Minibinder designs against the beta-lactams repressor

The target was the beta-lactams repressor.

Target sequence: MKISKLPEAELKVMRYICEANKVLTSRELVAAMEEKYEWNESTTFTVLKRLERREFLSTEKIGKLTHYNILVKEKKYLRFETKEFLKNIHKNSISSLMSALHGEDDEVDEDKLSELEEYFKNLK

Starting binder sequence: SMSTASAISATSSFLAAIYALAAKEVAEDEDDDPEEDQEYLDELADYMAGLVRQMKDFVYAKRQ

Modelled complex:
């Protein structure tokens, strides 16, 4: 049930499935990925298998065709990405980023920073 | 490169915009789980406050 960051190929397939917003078959997905990205069938199945393993999709075989159900909706993935972005800024230390900006020493409004910090703290 | 004050102002505006967009997304989704939505916004607010604290610490250390 953990959401992880998707490599580009997996993200392309998930975006297509989420935009369609319906259950898609393996035949439909192979045709779509060939049309949009010129992927061969093997590439598409490899990516779909990875998405199933990551629990972004579940599969159901009905007749000869595999049907793909969405387990991680687009909204849920986008919220994960937003949190990961902010975590990465926090981990990389914003002071390192600020040090890389070779600006002159100028007057910083420390009262505005304190006000902004309290604003976010009080939103809870 | 930009000045310290300009970088802080731009970063502060960027953080406020990210939170505002997240709050707008939460408000617009009628299928939301209210508890999950609130937890999401609370987590973002905590990260934002921590980032602003880091900017304050940077300014203080630079003056030493």
């Amino acid at each position: 049930m953990k959401i992880s960051k998707l490599p580009e190929a997996e993200l392309k397939v998930m975006r297509y499935i989420c935009e369609a917003n319906k259950v898609l078959t393996s035949r439909e997905l192979v045709a779509a990925m060939e049309e949009k990205y010129e992927w061969n069938e093997s590439t598409t199945f490899t990516v779909l298998k990875r998405l199933e393993r990551r629990e972004f999709l579940s599969t159901e075989k009905i007749g000869k065709l595999t049907h793909y159900n969405i387990l991680v909706k687009e909204k849920k993935y986008l919220r994960f990405e937003t949190k990961e972005f902010l975590k990465n800024i926090h981990k990389n230390s914003i002071s390192s980023l600020m040090s890389a900006l070779h600006g002159e020493d100028d007057e910083v409004d420390e009262d505005k920073l304190s006000e902004l910090e309290e604003y976010f703290k009080n939103l809870k | 490169s930009m000045s310290t004050a300009s970088a802080i102002s731009a970063t502060s505006s960027f953080l406020a915009a990210i939170y505002a967009l997240a709050a707008k997304e939460v408000a617009e989704d009628e299928d939301d789980d209210p508890e999950e939505d609130q937890e999401y916004l609370d987590e973002l607010a905590d990260y934002m406050a921590g980032l602003v604290r880091q900017m304050k610490d940077f300014v203080y250390a630079k003056r030493q």

All structures and effects described here were predicted by computation at the binding interface, and none was measured.

1. The first design made the edit A49L in binder helix 2, where alanine only grazed target E117, F120 and K121. Predicted affinity was about the same, and the starting binder remained the parent sequence. Leucine rested against target E117 and K121, but some contacts elsewhere were lost, perhaps offsetting the gain.

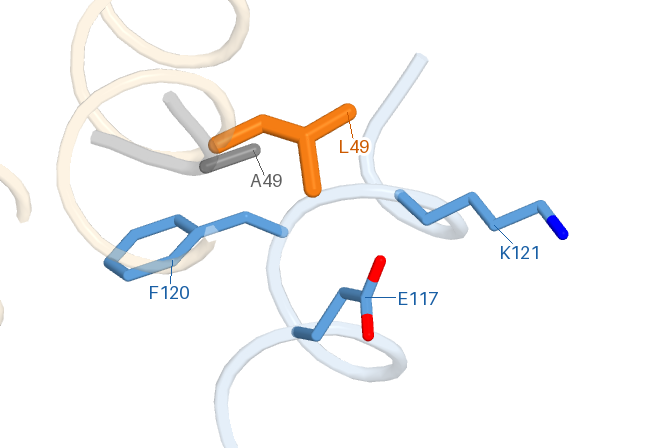
A49L is shown with the old side chain in gray, the new one in orange, and target E117, F120 and K121 in blue. These views use one predicted model apiece and draw its polar contacts as dashes; the text follows the consensus of the predictions, so the two can differ.

2. Q54N shortened a helix 2 glutamine that hydrogen-bonded to the side chain and backbone of target H90 and touched I94. Binding was predicted to change little, and the edit was set aside. Asparagine only brushed H90, suggesting that those hydrogen bonds added little on balance.

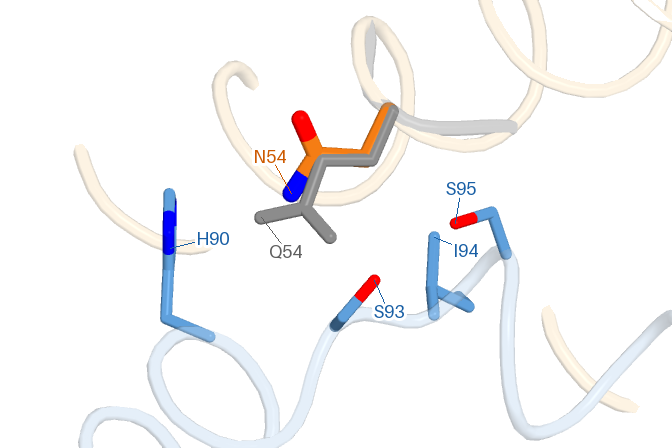
Q54N is shown with target H90, S93, I94 and S95.

3. D37Y replaced a helix 2 aspartate that formed a salt bridge with target R79. This design was expected to be a weaker binder and was dropped. It could not be placed reliably on the target, so the loss of a charge partner for R79 is only a plausible cause.

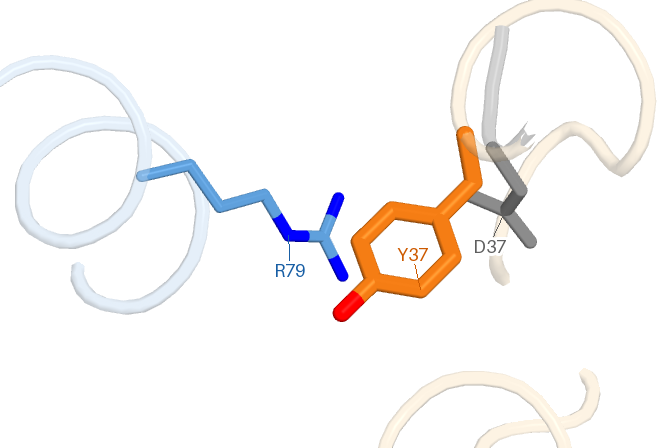
D37Y is shown with target R79.

4. I18L+M48A changed a helix 1 isoleucine lying against target F85 and a helix 2 methionine touching target L86 and F120. Predicted affinity was higher, and this became the parent sequence. Binder L18 now met target T82 and L86, while A48 kept contact with F120. Binder L15 also reached F120, and binder L44 reached L86. Removing the long methionine may have let its neighbors pack more closely, though neither edit was tried alone.

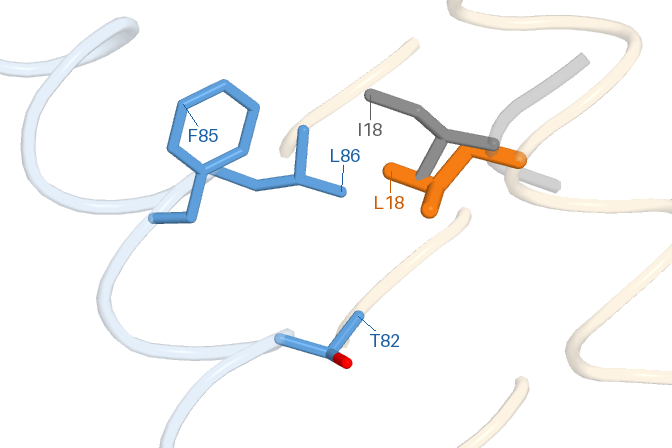
I18L is shown with target T82, F85 and L86.

5. In helix 1, Y19S removed a ring that rested on target F120 and L123. The edit was predicted to diminish binding greatly and was not kept. No dependable model of the complex emerged, but a small, polar serine probably could not cover these hydrophobic residues as tyrosine had.

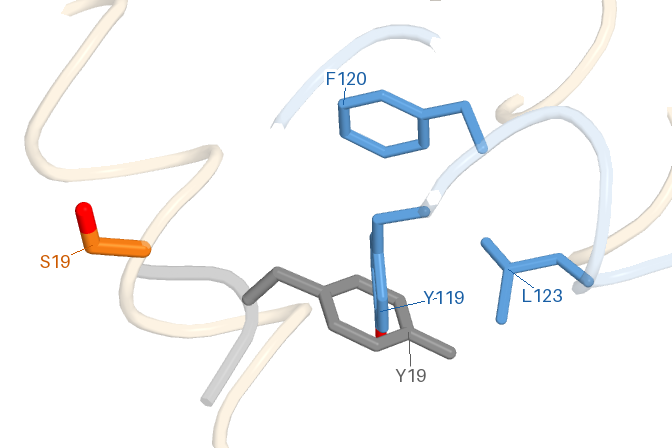
Y19S is shown with target Y119, F120 and L123.

6. S12I+D42Y altered a helix 1 serine that skimmed target L113 and L116, and a helix 2 aspartate against target K124. Predicted affinity was lower, so the parent sequence stood. Isoleucine reached L116, but the new tyrosine found no lasting partner, and contacts from binder I8 to target L113 and binder Y19 to target F120 were among those lost. Either crowding at position 12 or removal of the acid beside K124 could have been responsible.

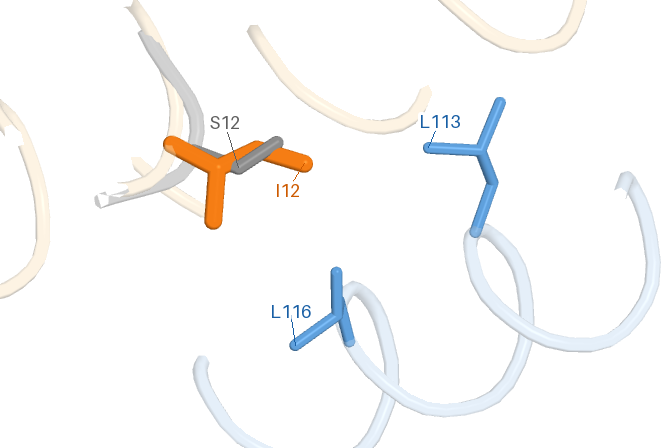
S12I is shown with target L113 and L116.

7. A16L enlarged a helix 1 alanine that scarcely reached target F120. The design was expected to be a stronger binder and became the parent sequence. Leucine nestled against target L116, Y119 and F120, probably burying hydrophobic surface that a methyl group had left uncovered.

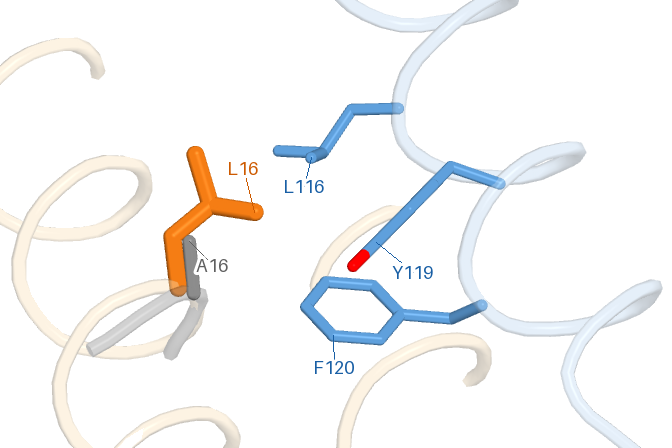
A16L is shown with target L116, Y119 and F120.

8. A7Y put a ring near the start of helix 1, where alanine touched target M98. Predicted affinity hardly moved, and alanine stayed. Tyrosine spread across target L97, M98 and L101, but the binder lost polar contacts with target D105 and D106, which may have canceled the benefit.

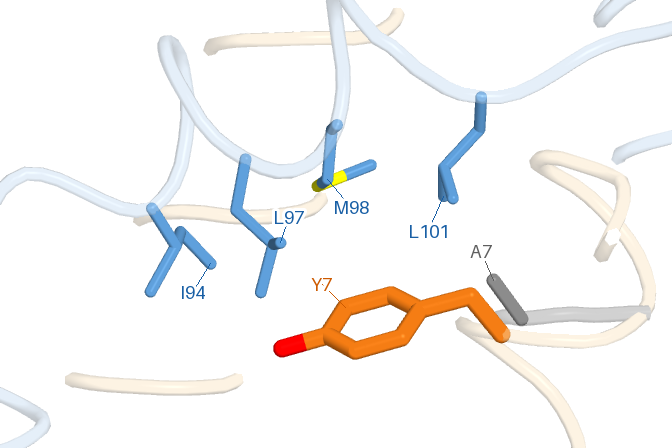
A7Y is shown with target I94, L97, M98 and L101.

9. A48V+V52H changed two helix 2 residues: the alanine touched target F120, and the valine sat among target L113, L116, E117 and F120. The pair was predicted to diminish binding sharply and was discarded. The binder shifted, with its V48 meeting target L86, F120 and L123 but its H52 retaining only F120. Binder I8 also lost target M98 and V108. A polar ring probably suited this largely hydrophobic site poorly, although added bulk at position 48 may have contributed.

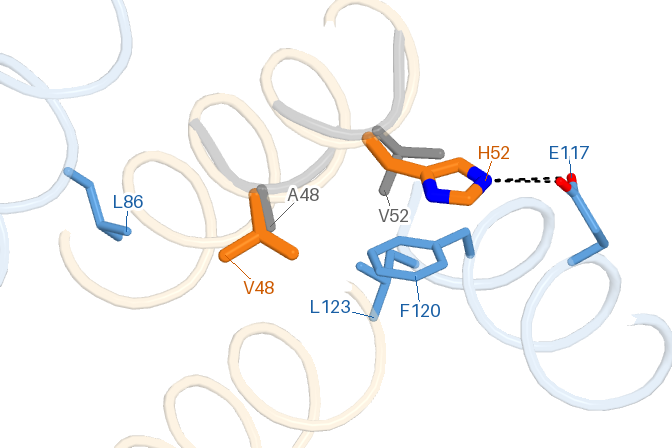
A48V+V52H is shown with target L86, E117, F120 and L123, with the old binder laid onto the new pose.

10. L51I moved the branch point of a helix 2 side chain lying against target I89 and H90. The edit was predicted to boost binding and entered the parent sequence. Isoleucine kept both contacts and added target I94, suggesting a closer fit from a side chain of the same size.

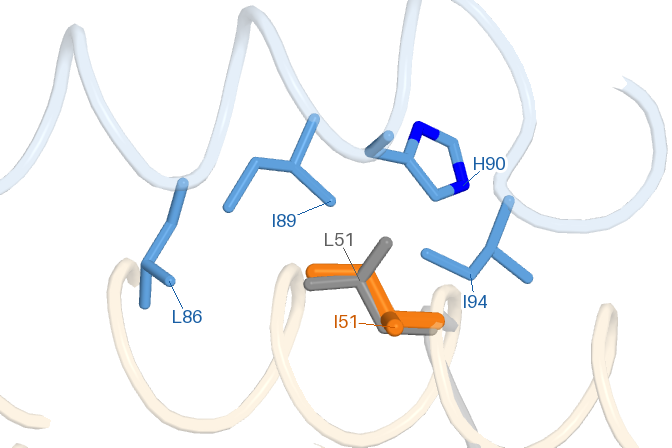
L51I is shown with target L86, I89, H90 and I94.

11. Q54L replaced the binder glutamine that now hydrogen-bonded to the target backbone at H90 and I94 and touched S93. Predicted affinity was lower, and glutamine was retained. Leucine leaned on H90 and I94 but could form no side-chain hydrogen bonds. Since asparagine had lost such bonds harmlessly in design 2, the cost may have come from placing a nonpolar group against polar backbone atoms.

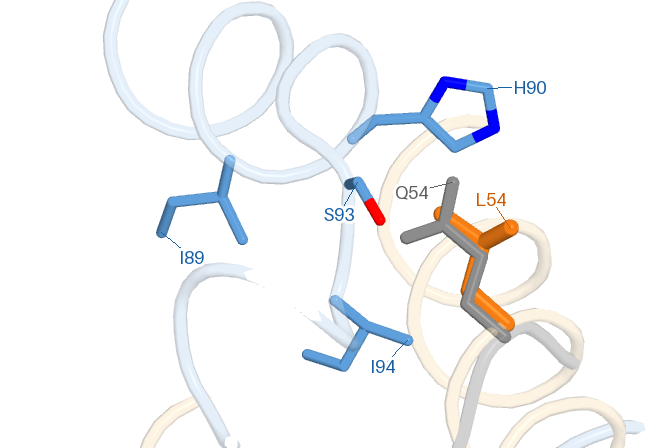
Q54L is shown with target I89, H90, S93 and I94.

12. Y47L exchanged a helix 2 tyrosine that lay across target L86, K87 and H90. The design was expected to bind about as well as the parent sequence and was not adopted. Leucine held on to L86 and K87, and binder E43 gained a salt bridge to K87, so the ring appeared dispensable.

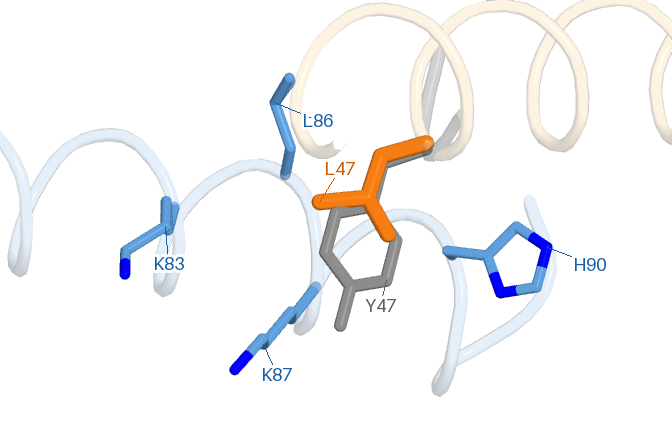
Y47L is shown with target K83, L86, K87 and H90.

13. A49M lengthened the binder alanine at the fringe of target E117, F120 and K121. Predicted binding was essentially unchanged, as was the parent sequence. Methionine engaged only K121. Together with A49L, this suggested an edge position where extra hydrophobic bulk earned little.

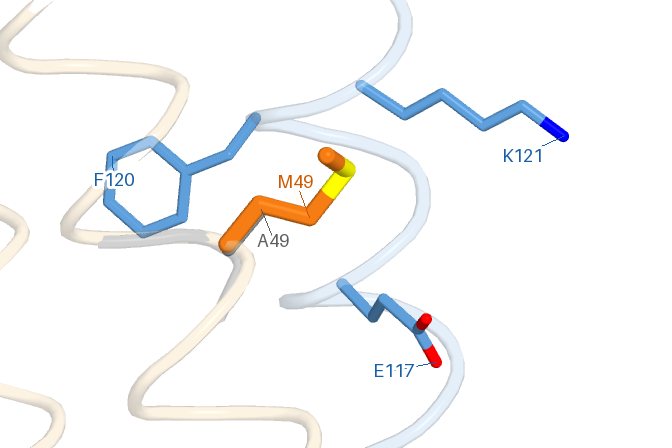
A49M is shown with target E117, F120 and K121.

14. Q54N was made again, this time with the glutamine bonded to the backbone of target H90 and I94 and touching S93. Predicted affinity stayed level, and the edit was not carried forward. Asparagine kept the bond to the H90 backbone and rested against I94, consistent with either amide suiting this site.

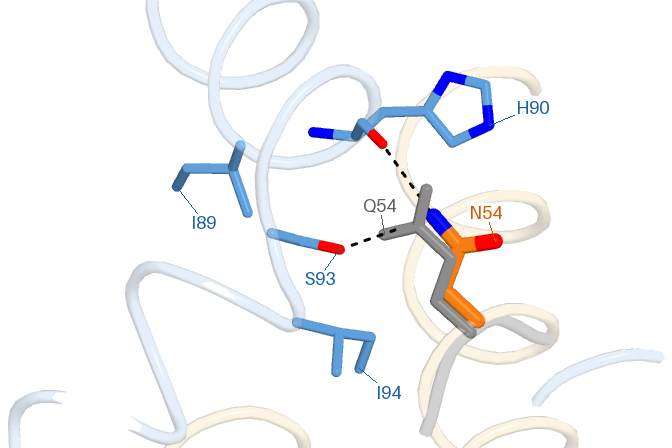
Q54N is shown with target I89, H90, S93 and I94.

15. E25F+V52S replaced a helix 1 glutamate that touched target K75 and formed a salt bridge with R79, along with the binder valine among target L113, L116, E117 and F120. The result was expected to be a much weaker binder and was dropped. Its placement was too uncertain to give contacts. Losing the charge pair, the hydrophobic packing or both could account for the decline.

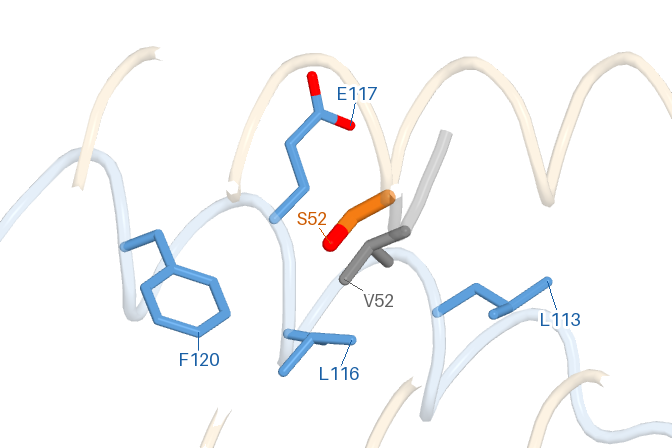
V52S is shown with target L113, L116, E117 and F120.

16. In helix 2, L44Y+Y47E changed a leucine against target T82, K83 and L86 and the tyrosine over target L86, K87 and H90. Predicted affinity was far lower, and the parent sequence was kept. With no trustworthy structure, the cause remained open: tyrosine may have been too large at position 44, or glutamate poorly suited to covering L86.

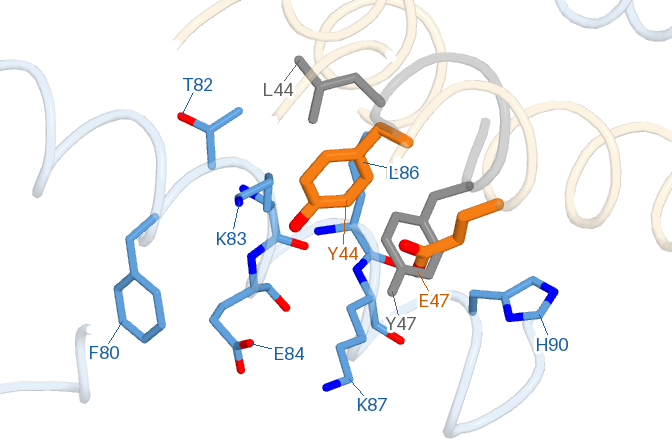
L44Y+Y47E is shown laid onto the earlier design's pose, near target residues including T82, K83, L86, K87 and H90.

17. Y47W+K56R changed the same tyrosine and a helix 2 lysine that lay along target L113, S114 and E117, with a hydrogen bond to S114 and a salt bridge to E117. Together they were predicted to diminish binding severely, and neither was kept. Tryptophan met target L86, I89 and H90 and bonded to the L86 backbone, while arginine kept the salt bridge but lost the S114 bond. Binder F14, L18 and D29 lost contacts with target F85, T82 and R79, respectively. The larger side chains may have disturbed the seating of helix 1, but the local contacts did not explain so large a drop.

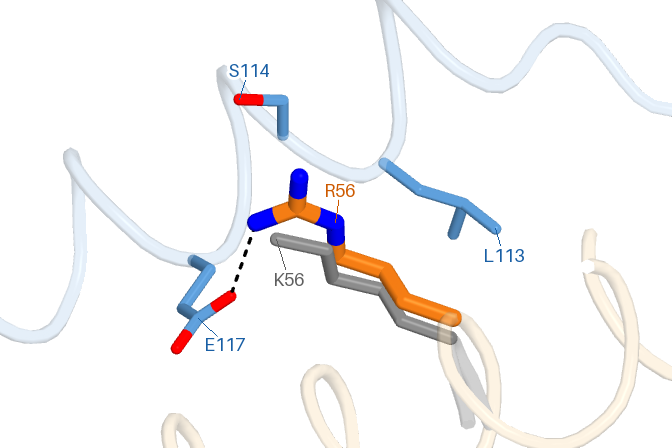
K56R is shown with target L113, S114 and E117.

The best design overall was design 10, which carried A16L+I18L+M48A+L51I. Its predicted affinity was far higher than that of the starting binder, and its interface was modeled with confidence.

Final binder sequence: SMSTASAISATSSFLLALYALAAKEVAEDEDDDPEEDQEYLDELADYAAGIVRQMKDFVYAKRQ

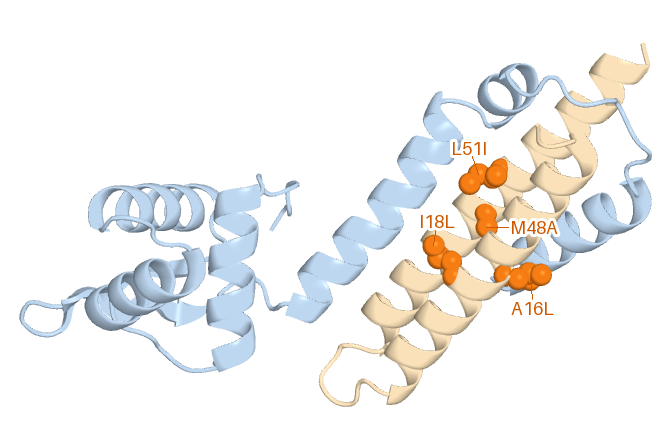
The final complex is shown with the target in pale blue, the binder in pale orange, and the side chains of A16L+I18L+M48A+L51I as orange spheres.

The predictions favored a binder that covered two hydrophobic stretches of the target with closely fitting side chains. Around target L116, Y119, F120 and L123, that meant leucine at binder position 16, a large ring such as tyrosine at 19, and probably a compact nonpolar residue such as valine at 52, which was only changed in paired edits. From target T82 to I94, it meant isoleucine at binder position 51 and leucine at 18 combined with alanine at 48. Leucine at 44 also packed there, and either tyrosine or leucine served at 47.

Around that core, the predictions favored an amide at binder position 54 beside the target H90 backbone, and an acid facing target R79 at binder position 37 and possibly 25. Extra bulk at binder positions 7 and 49 brought contacts without a predicted gain. The clearest things to avoid were a small polar residue at 19, tyrosine in place of the acid at 37, and leucine at 54. Paired edits also counseled caution with polar residues at 52, lost acidity at 42, glutamate or tryptophan at 47, and larger side chains at 12, 44, 48 and 56.